# Fitting a nanobody to a bacterial acyl-CoA thioester hydrolase

A leucine near the C-terminus of a bacterial acyl-CoA thioester hydrolase offered a greasy foothold beside a loop crowded with acidic side chains. A nanobody was modelled against this mixed surface and altered one swap at a time. Each candidate was compared with the incumbent, the best design so far. All structures and binding effects here were computed, and only experiments could confirm them.

Target sequence: MHTLPIQLRFNDIDTMGHVNNAVIMEFFDLGKARFFHECGFDTDMEDFTVMVVHVEVDFRGQIHLYDNVSVETAVERVGNKSLHLFQRVVKADGTLCAECRTVMSGYSRSAGTSAAIPDAVRALLTA

Starting nanobody: EVQLVESGGGLVQAGGSLRLSCVASGITSPPKLMAWYRQPPGNERDWVATITSRRTTLADSVKGRFTVSRDNAKNTLYLQMNSLEPEDTATYYCWDFKYKIWGQGTLVTVSS

Residues are numbered sequentially along each chain, without an antibody numbering scheme. At the start, the binder's CDR2 lay against target L124 and the helix end at H37 to C39. CDR1 and CDR3 met the target's acidic loop around D44 to D47, and framework W47 rested on target D119, A120 and A123.

## 1. L33Y

Binder L33, in CDR1, touched target D44 and M45. Swapping it for tyrosine was predicted to impair binding severely. The candidate could not be placed reliably, so its contacts were unknown, but a rigid ring may have been too bulky here.

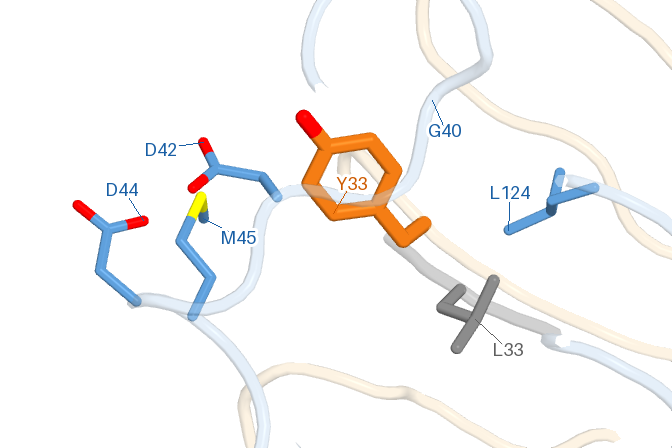
L33Y near target D44, M45 and L124, with the old side chain gray, the new one orange and target residues blue. Dashes in these pictures mark polar contacts in a single prediction; the text counts only contacts that most of the models share.

## 2. T50D

Binder T50, in CDR2, lay against target A120 and L124 and became aspartate. Of the two designs, the incumbent was by far the better predicted binder. No dependable pose emerged. Pressing a carboxylate against nonpolar side chains strips it of water without offering a partner, a plausible cause of the loss.

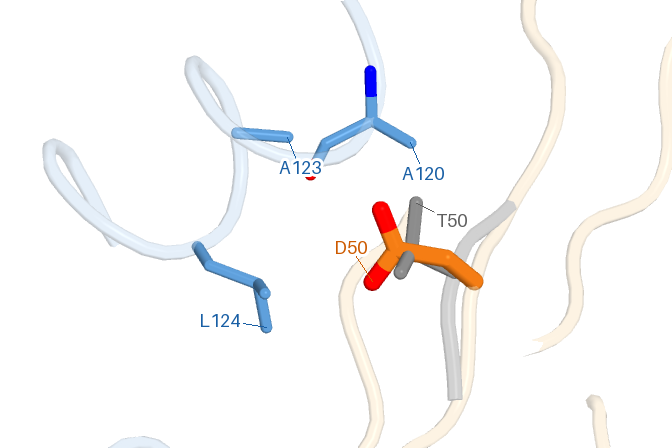
T50D laid onto the earlier design's pose, beside target A120, A123 and L124.

## 3. R54Q

Binder R54, in CDR2, hydrogen-bonded to the backbone of target H37 and touched H37, E38 and G40. Relative to the incumbent, glutamine here weakened the predicted association. The swap removed charge and reach, but the pose was too uncertain to show whether either mattered.

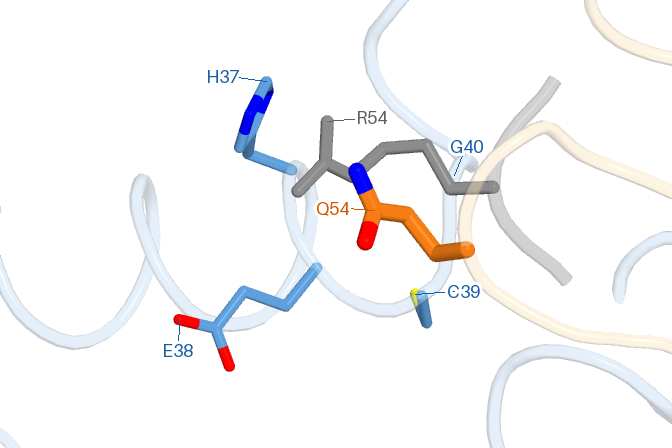
R54Q beside target H37, E38, C39 and G40.

## 4. S53W

Binder S53, in CDR2, hydrogen-bonded to target D44 through both backbone and side chain. The model suggested that tryptophan here left affinity lower than before. It offered no trustworthy arrangement of the complex, though a large indole would be a poor substitute for a small hydroxyl beside an aspartate.

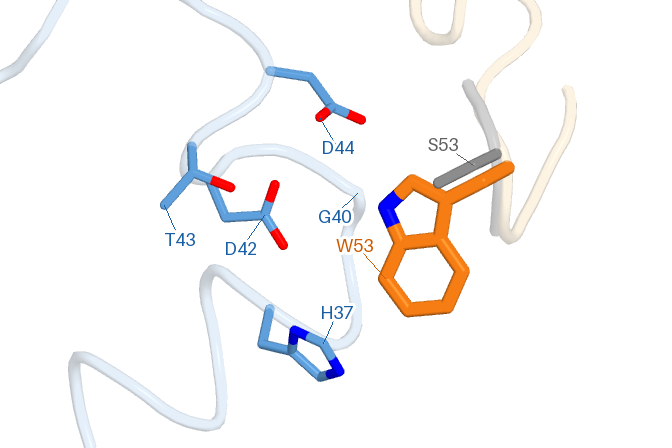
S53W near target G40, D42, T43 and D44.

## 5. T57Y

Binder T57, in CDR2, touched target A123 and L124. With tyrosine in its place, the predicted association was on par with the incumbent's, and the swap was not kept. Y57 added contact with target A127 and a hydrogen bond to the C39 backbone. However, binder T50, R54 and R55 lost contact with target A120, G40 and C39, respectively, so gains and losses may have cancelled.

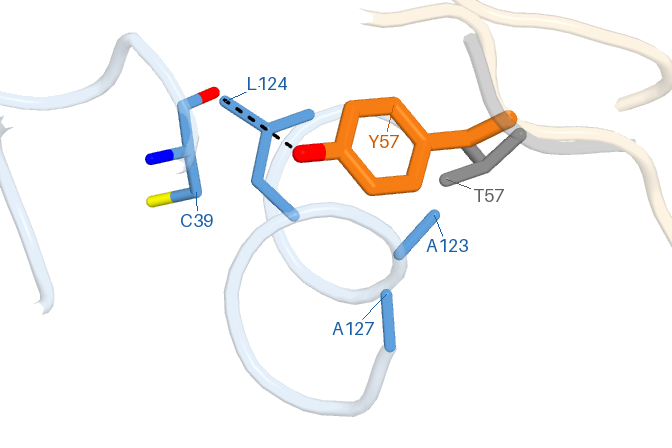
T57Y beside target C39, A123, L124 and A127.

## 6. R54N

Binder R54, still bonded to the target's H37 backbone, was next shortened to asparagine. This was predicted to impair binding, and the incumbent stayed. As with glutamine, the pose was unreliable, leaving no contacts to explain why an amide fared poorly in this design.

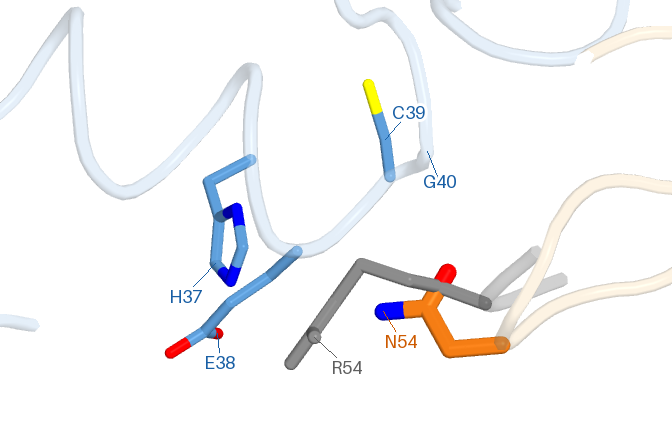
R54N beside target H37, E38, C39 and G40.

## 7. T57V

Valine replaced binder T57 against target A123 and L124, exchanging a hydroxyl for a methyl group. Of the two designs, the candidate was predicted to bind much better, and it became the incumbent.

V57 kept both contacts and reached target A127. The wider interface shifted too: binder framework Y37 met target D119 and hydrogen-bonded to the A120 backbone, while CDR1 lost contacts with target D44 and M45 and binder S53 lost its backbone bond to D44. Tyrosine had also reached A127, so the advantage probably lay in a compact, nonpolar side chain that let the binder settle differently.

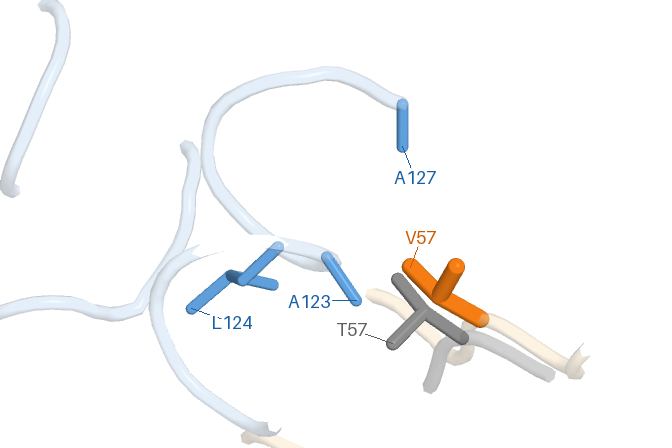
T57V beside target A123, L124 and A127.

## 8. T52A

Binder T52, in CDR2, hydrogen-bonded to the backbone of target C39 and touched G40 and L124. Relative to the incumbent, alanine here greatly weakened the predicted association. A52 still touched G40 and L124 but lacked the bond, and binder Y37 and W95 lost their hold on target P118 to A120. Threonine's size and hydroxyl may together have helped seat the binder.

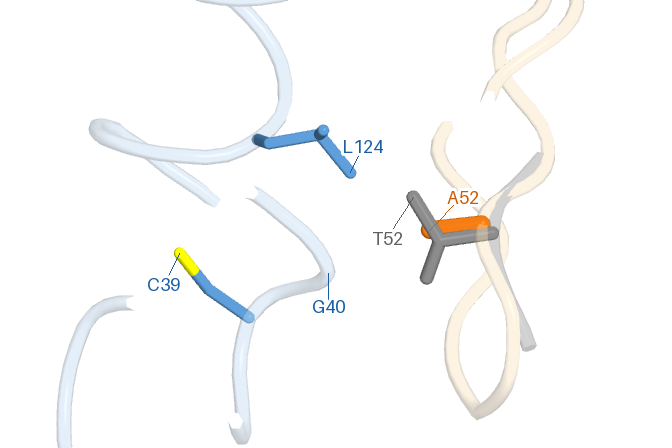
T52A beside target C39, G40 and L124.

## 9. F97N

Binder F97, in CDR3, by now lay among target F41, T43, E46, F48 and V121. The model suggested that asparagine here left affinity higher than before, and the swap was carried forward.

N97 still touched target F48, hydrogen-bonded to its backbone, and paired backbone to backbone with D47. Binder K32 also gained a backbone hydrogen bond to target E46. A small polar residue apparently let CDR3 meet the target's exposed main chain, outweighing the lost aromatic contact.

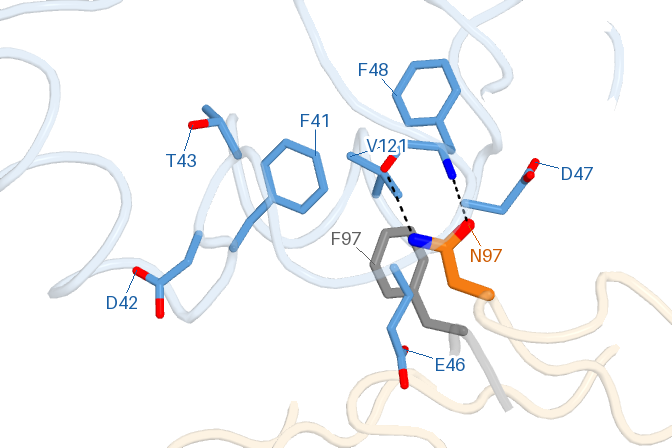
F97N among target F41, E46, D47, F48 and V121.

## 10. K32Y

Binder K32, in CDR1, touched target E46 and bonded to it through the backbone. With tyrosine here, the predicted association was disfavored relative to the incumbent. Y32 touched target G40, D42, M45 and E46 and hydrogen-bonded to the G40 backbone, but the bond to E46 disappeared. Broader contact probably could not repay that loss and the removal of a positive charge beside an acidic loop.

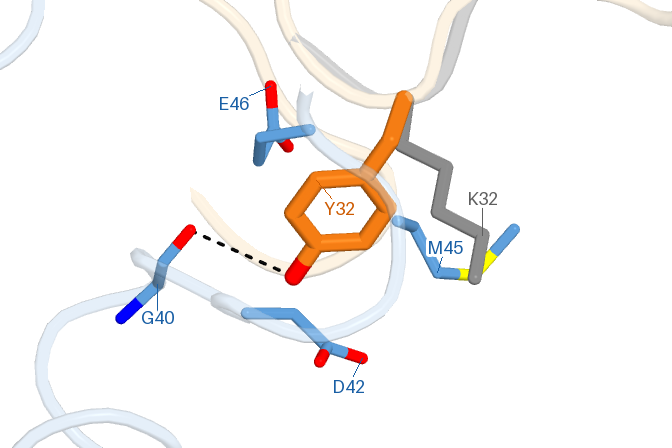
K32Y beside target G40, D42, M45 and E46.

## 11. K100Q

Binder K100, in CDR3, formed a salt bridge with target D47. Swapping it for glutamine was predicted to improve binding, and this candidate became the incumbent.

Q100 hydrogen-bonded to D47 and also touched target F48. Binder L33 gained contact with target F41 and binder Y37 bonded to the D119 backbone, although binder R55 lost its backbone-directed hydrogen bonds. Exposed salt bridges often contribute little because water competes for both charges, so a neutral amide that fitted more closely may have been worth more.

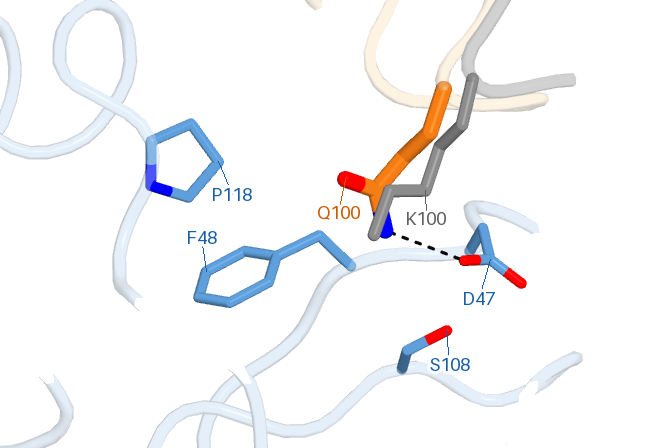
K100Q with target D47, F48, S108 and P118.

## 12. N97K

Binder N97, now hydrogen-bonded to target E46 and the backbones of D47 and F48, became lysine. Of the two designs, the incumbent was the better predicted binder. K97 formed a salt bridge with E46 and kept the F48 bonds, but lost the pairing with D47. Binder K32 also lost its hydrogen bonds to target D44 and E46. Like phenylalanine, lysine may have been too large for the close fit that asparagine allowed.

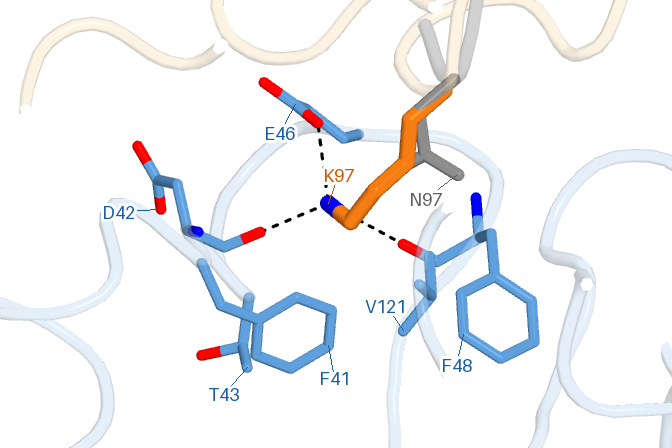
N97K among target F41, D42, E46 and F48.

## 13. R54S

Binder R54, touching target G40 and bonded to both the side chain and backbone of H37, was cut back to serine. This did not appreciably alter the predicted association, and the incumbent stayed. S54 only grazed H37 and G40, while binder R55 regained hydrogen bonds to the target's C39 and L124 backbones, perhaps compensating. Arginine thus seemed dispensable here, although the amides had done worse in the starting design.

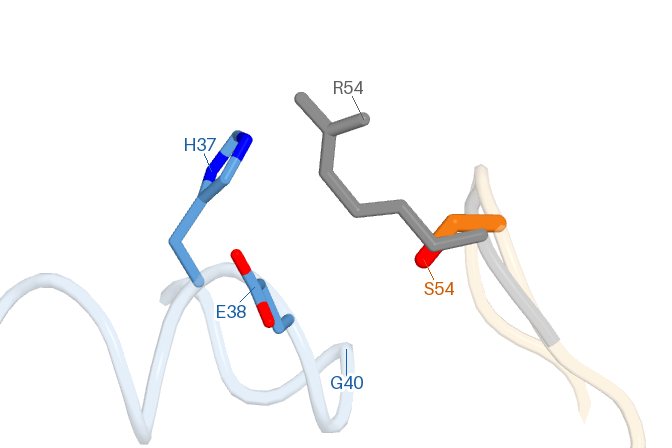
R54S near target H37, E38 and G40.

## 14. L33F

Binder L33 now touched target F41 and L124 and made a backbone hydrogen bond to E46. The model suggested that phenylalanine here left affinity lower than before. F33 additionally reached target A120 and V121 but lost the E46 bond, and neighboring binder K32 lost its salt bridge with target D42 and its bond to the D44 backbone. Together with the tyrosine result, this suggested that aromatic bulk displaced CDR1.

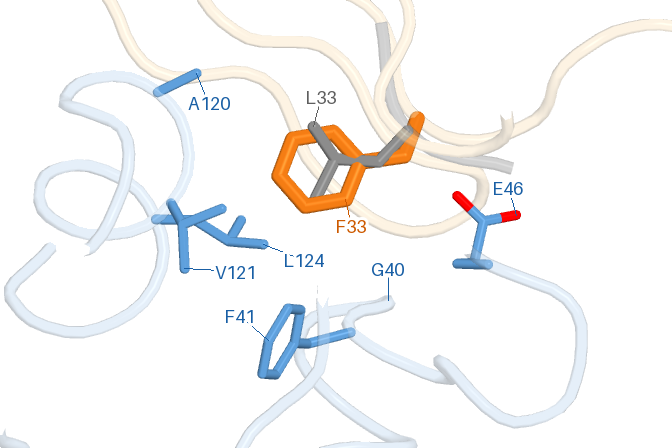
L33F among target F41, E46, A120, V121 and L124.

## 15. T52F

Binder T52, at this stage touching target G40 and L124 without its bond to C39, became phenylalanine. The predicted association was strongly disfavored relative to the incumbent. F52 touched G40 and D42 but left L124, and binder K32 and L33 lost contact with target D42 and F41, respectively. Since alanine had also fared badly, this position seemed to need a closely matched size.

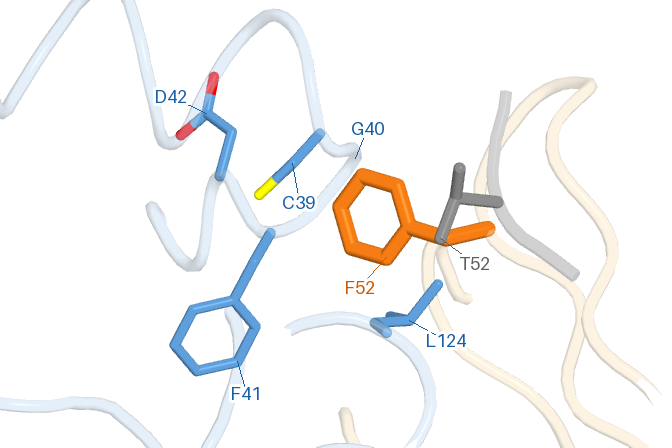
T52F near target G40, F41, D42 and L124.

## 16. P31S

Binder P31, in CDR1, only brushed target E46. Swapping it for serine was predicted to impair binding. S31 was just as peripheral, yet binder K32 lost its bond to the target's D44 backbone, and binder N97 lost its backbone pairing and packing with target F48. Proline restricts the main chain, so it may have held the loop in a useful shape.

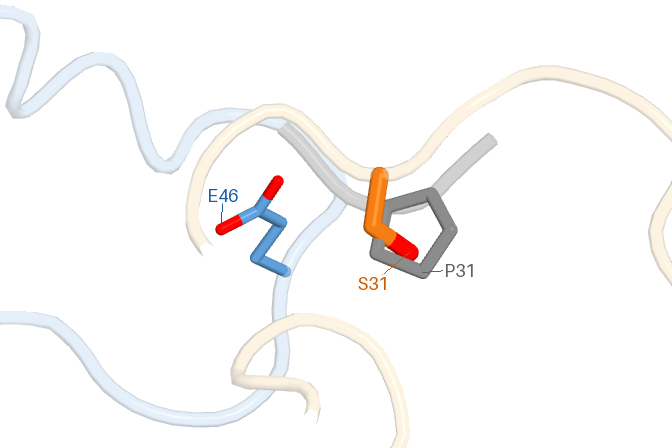
P31S near target E46.

## 17. R54M

Methionine replaced binder R54 and its hydrogen-bonding tip at target H37. Neither design was clearly the better predicted binder, so arginine stayed. M54 lay against target E38, C39 and G40 without hydrogen bonds. As with serine, the bonds to H37 appeared expendable in this design, and the contacts did not explain the earlier amide results.

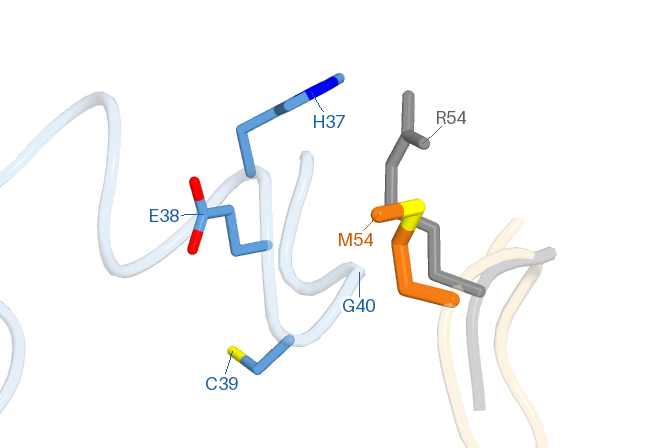
R54M beside target H37, E38, C39 and G40.

## What the target favored

The best design combined T57V, F97N and K100Q. It was predicted to bind far better than the starting nanobody, with a confidently modelled interface.

Final nanobody: EVQLVESGGGLVQAGGSLRLSCVASGITSPPKLMAWYRQPPGNERDWVATITSRRTVLADSVKGRFTVSRDNAKNTLYLQMNSLEPEDTATYYCWDNKYQIWGQGTLVTVSS

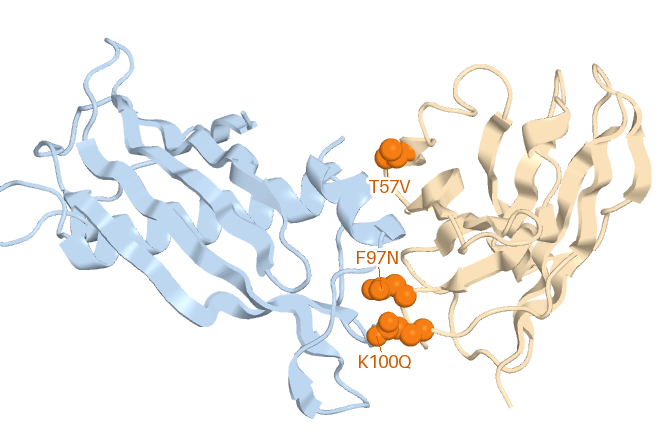
The final complex, with the target pale blue, the binder pale orange and side chains that differ from the start as orange spheres.

On the target's helix around L124, the predictions favored compact side chains: valine at binder position 57, threonine at 50 and 52, and leucine at 33, which also met target F41. Binder Y37, W47 and W95 covered the adjoining stretch from target P118 to A123, though none was varied.

Along the target's acidic loop, the predictions favored well-placed hydrogen bonds over added charge alone. Amides suited binder positions 97 and 100, facing target E46 to F48. Lysine suited position 32, where it formed salt bridges with target D42 and D44, with proline preferred just before it. Position 54 accepted arginine, serine or methionine in the final design.

The predictions argued against aromatic rings at binder positions 32, 33, 52, 53 and 97, aspartate at 50, alanine at 52 and lysine at 97, and against amides at 54 in the starting design. Extra local contact was generally a poor trade when it loosened the neighboring residues.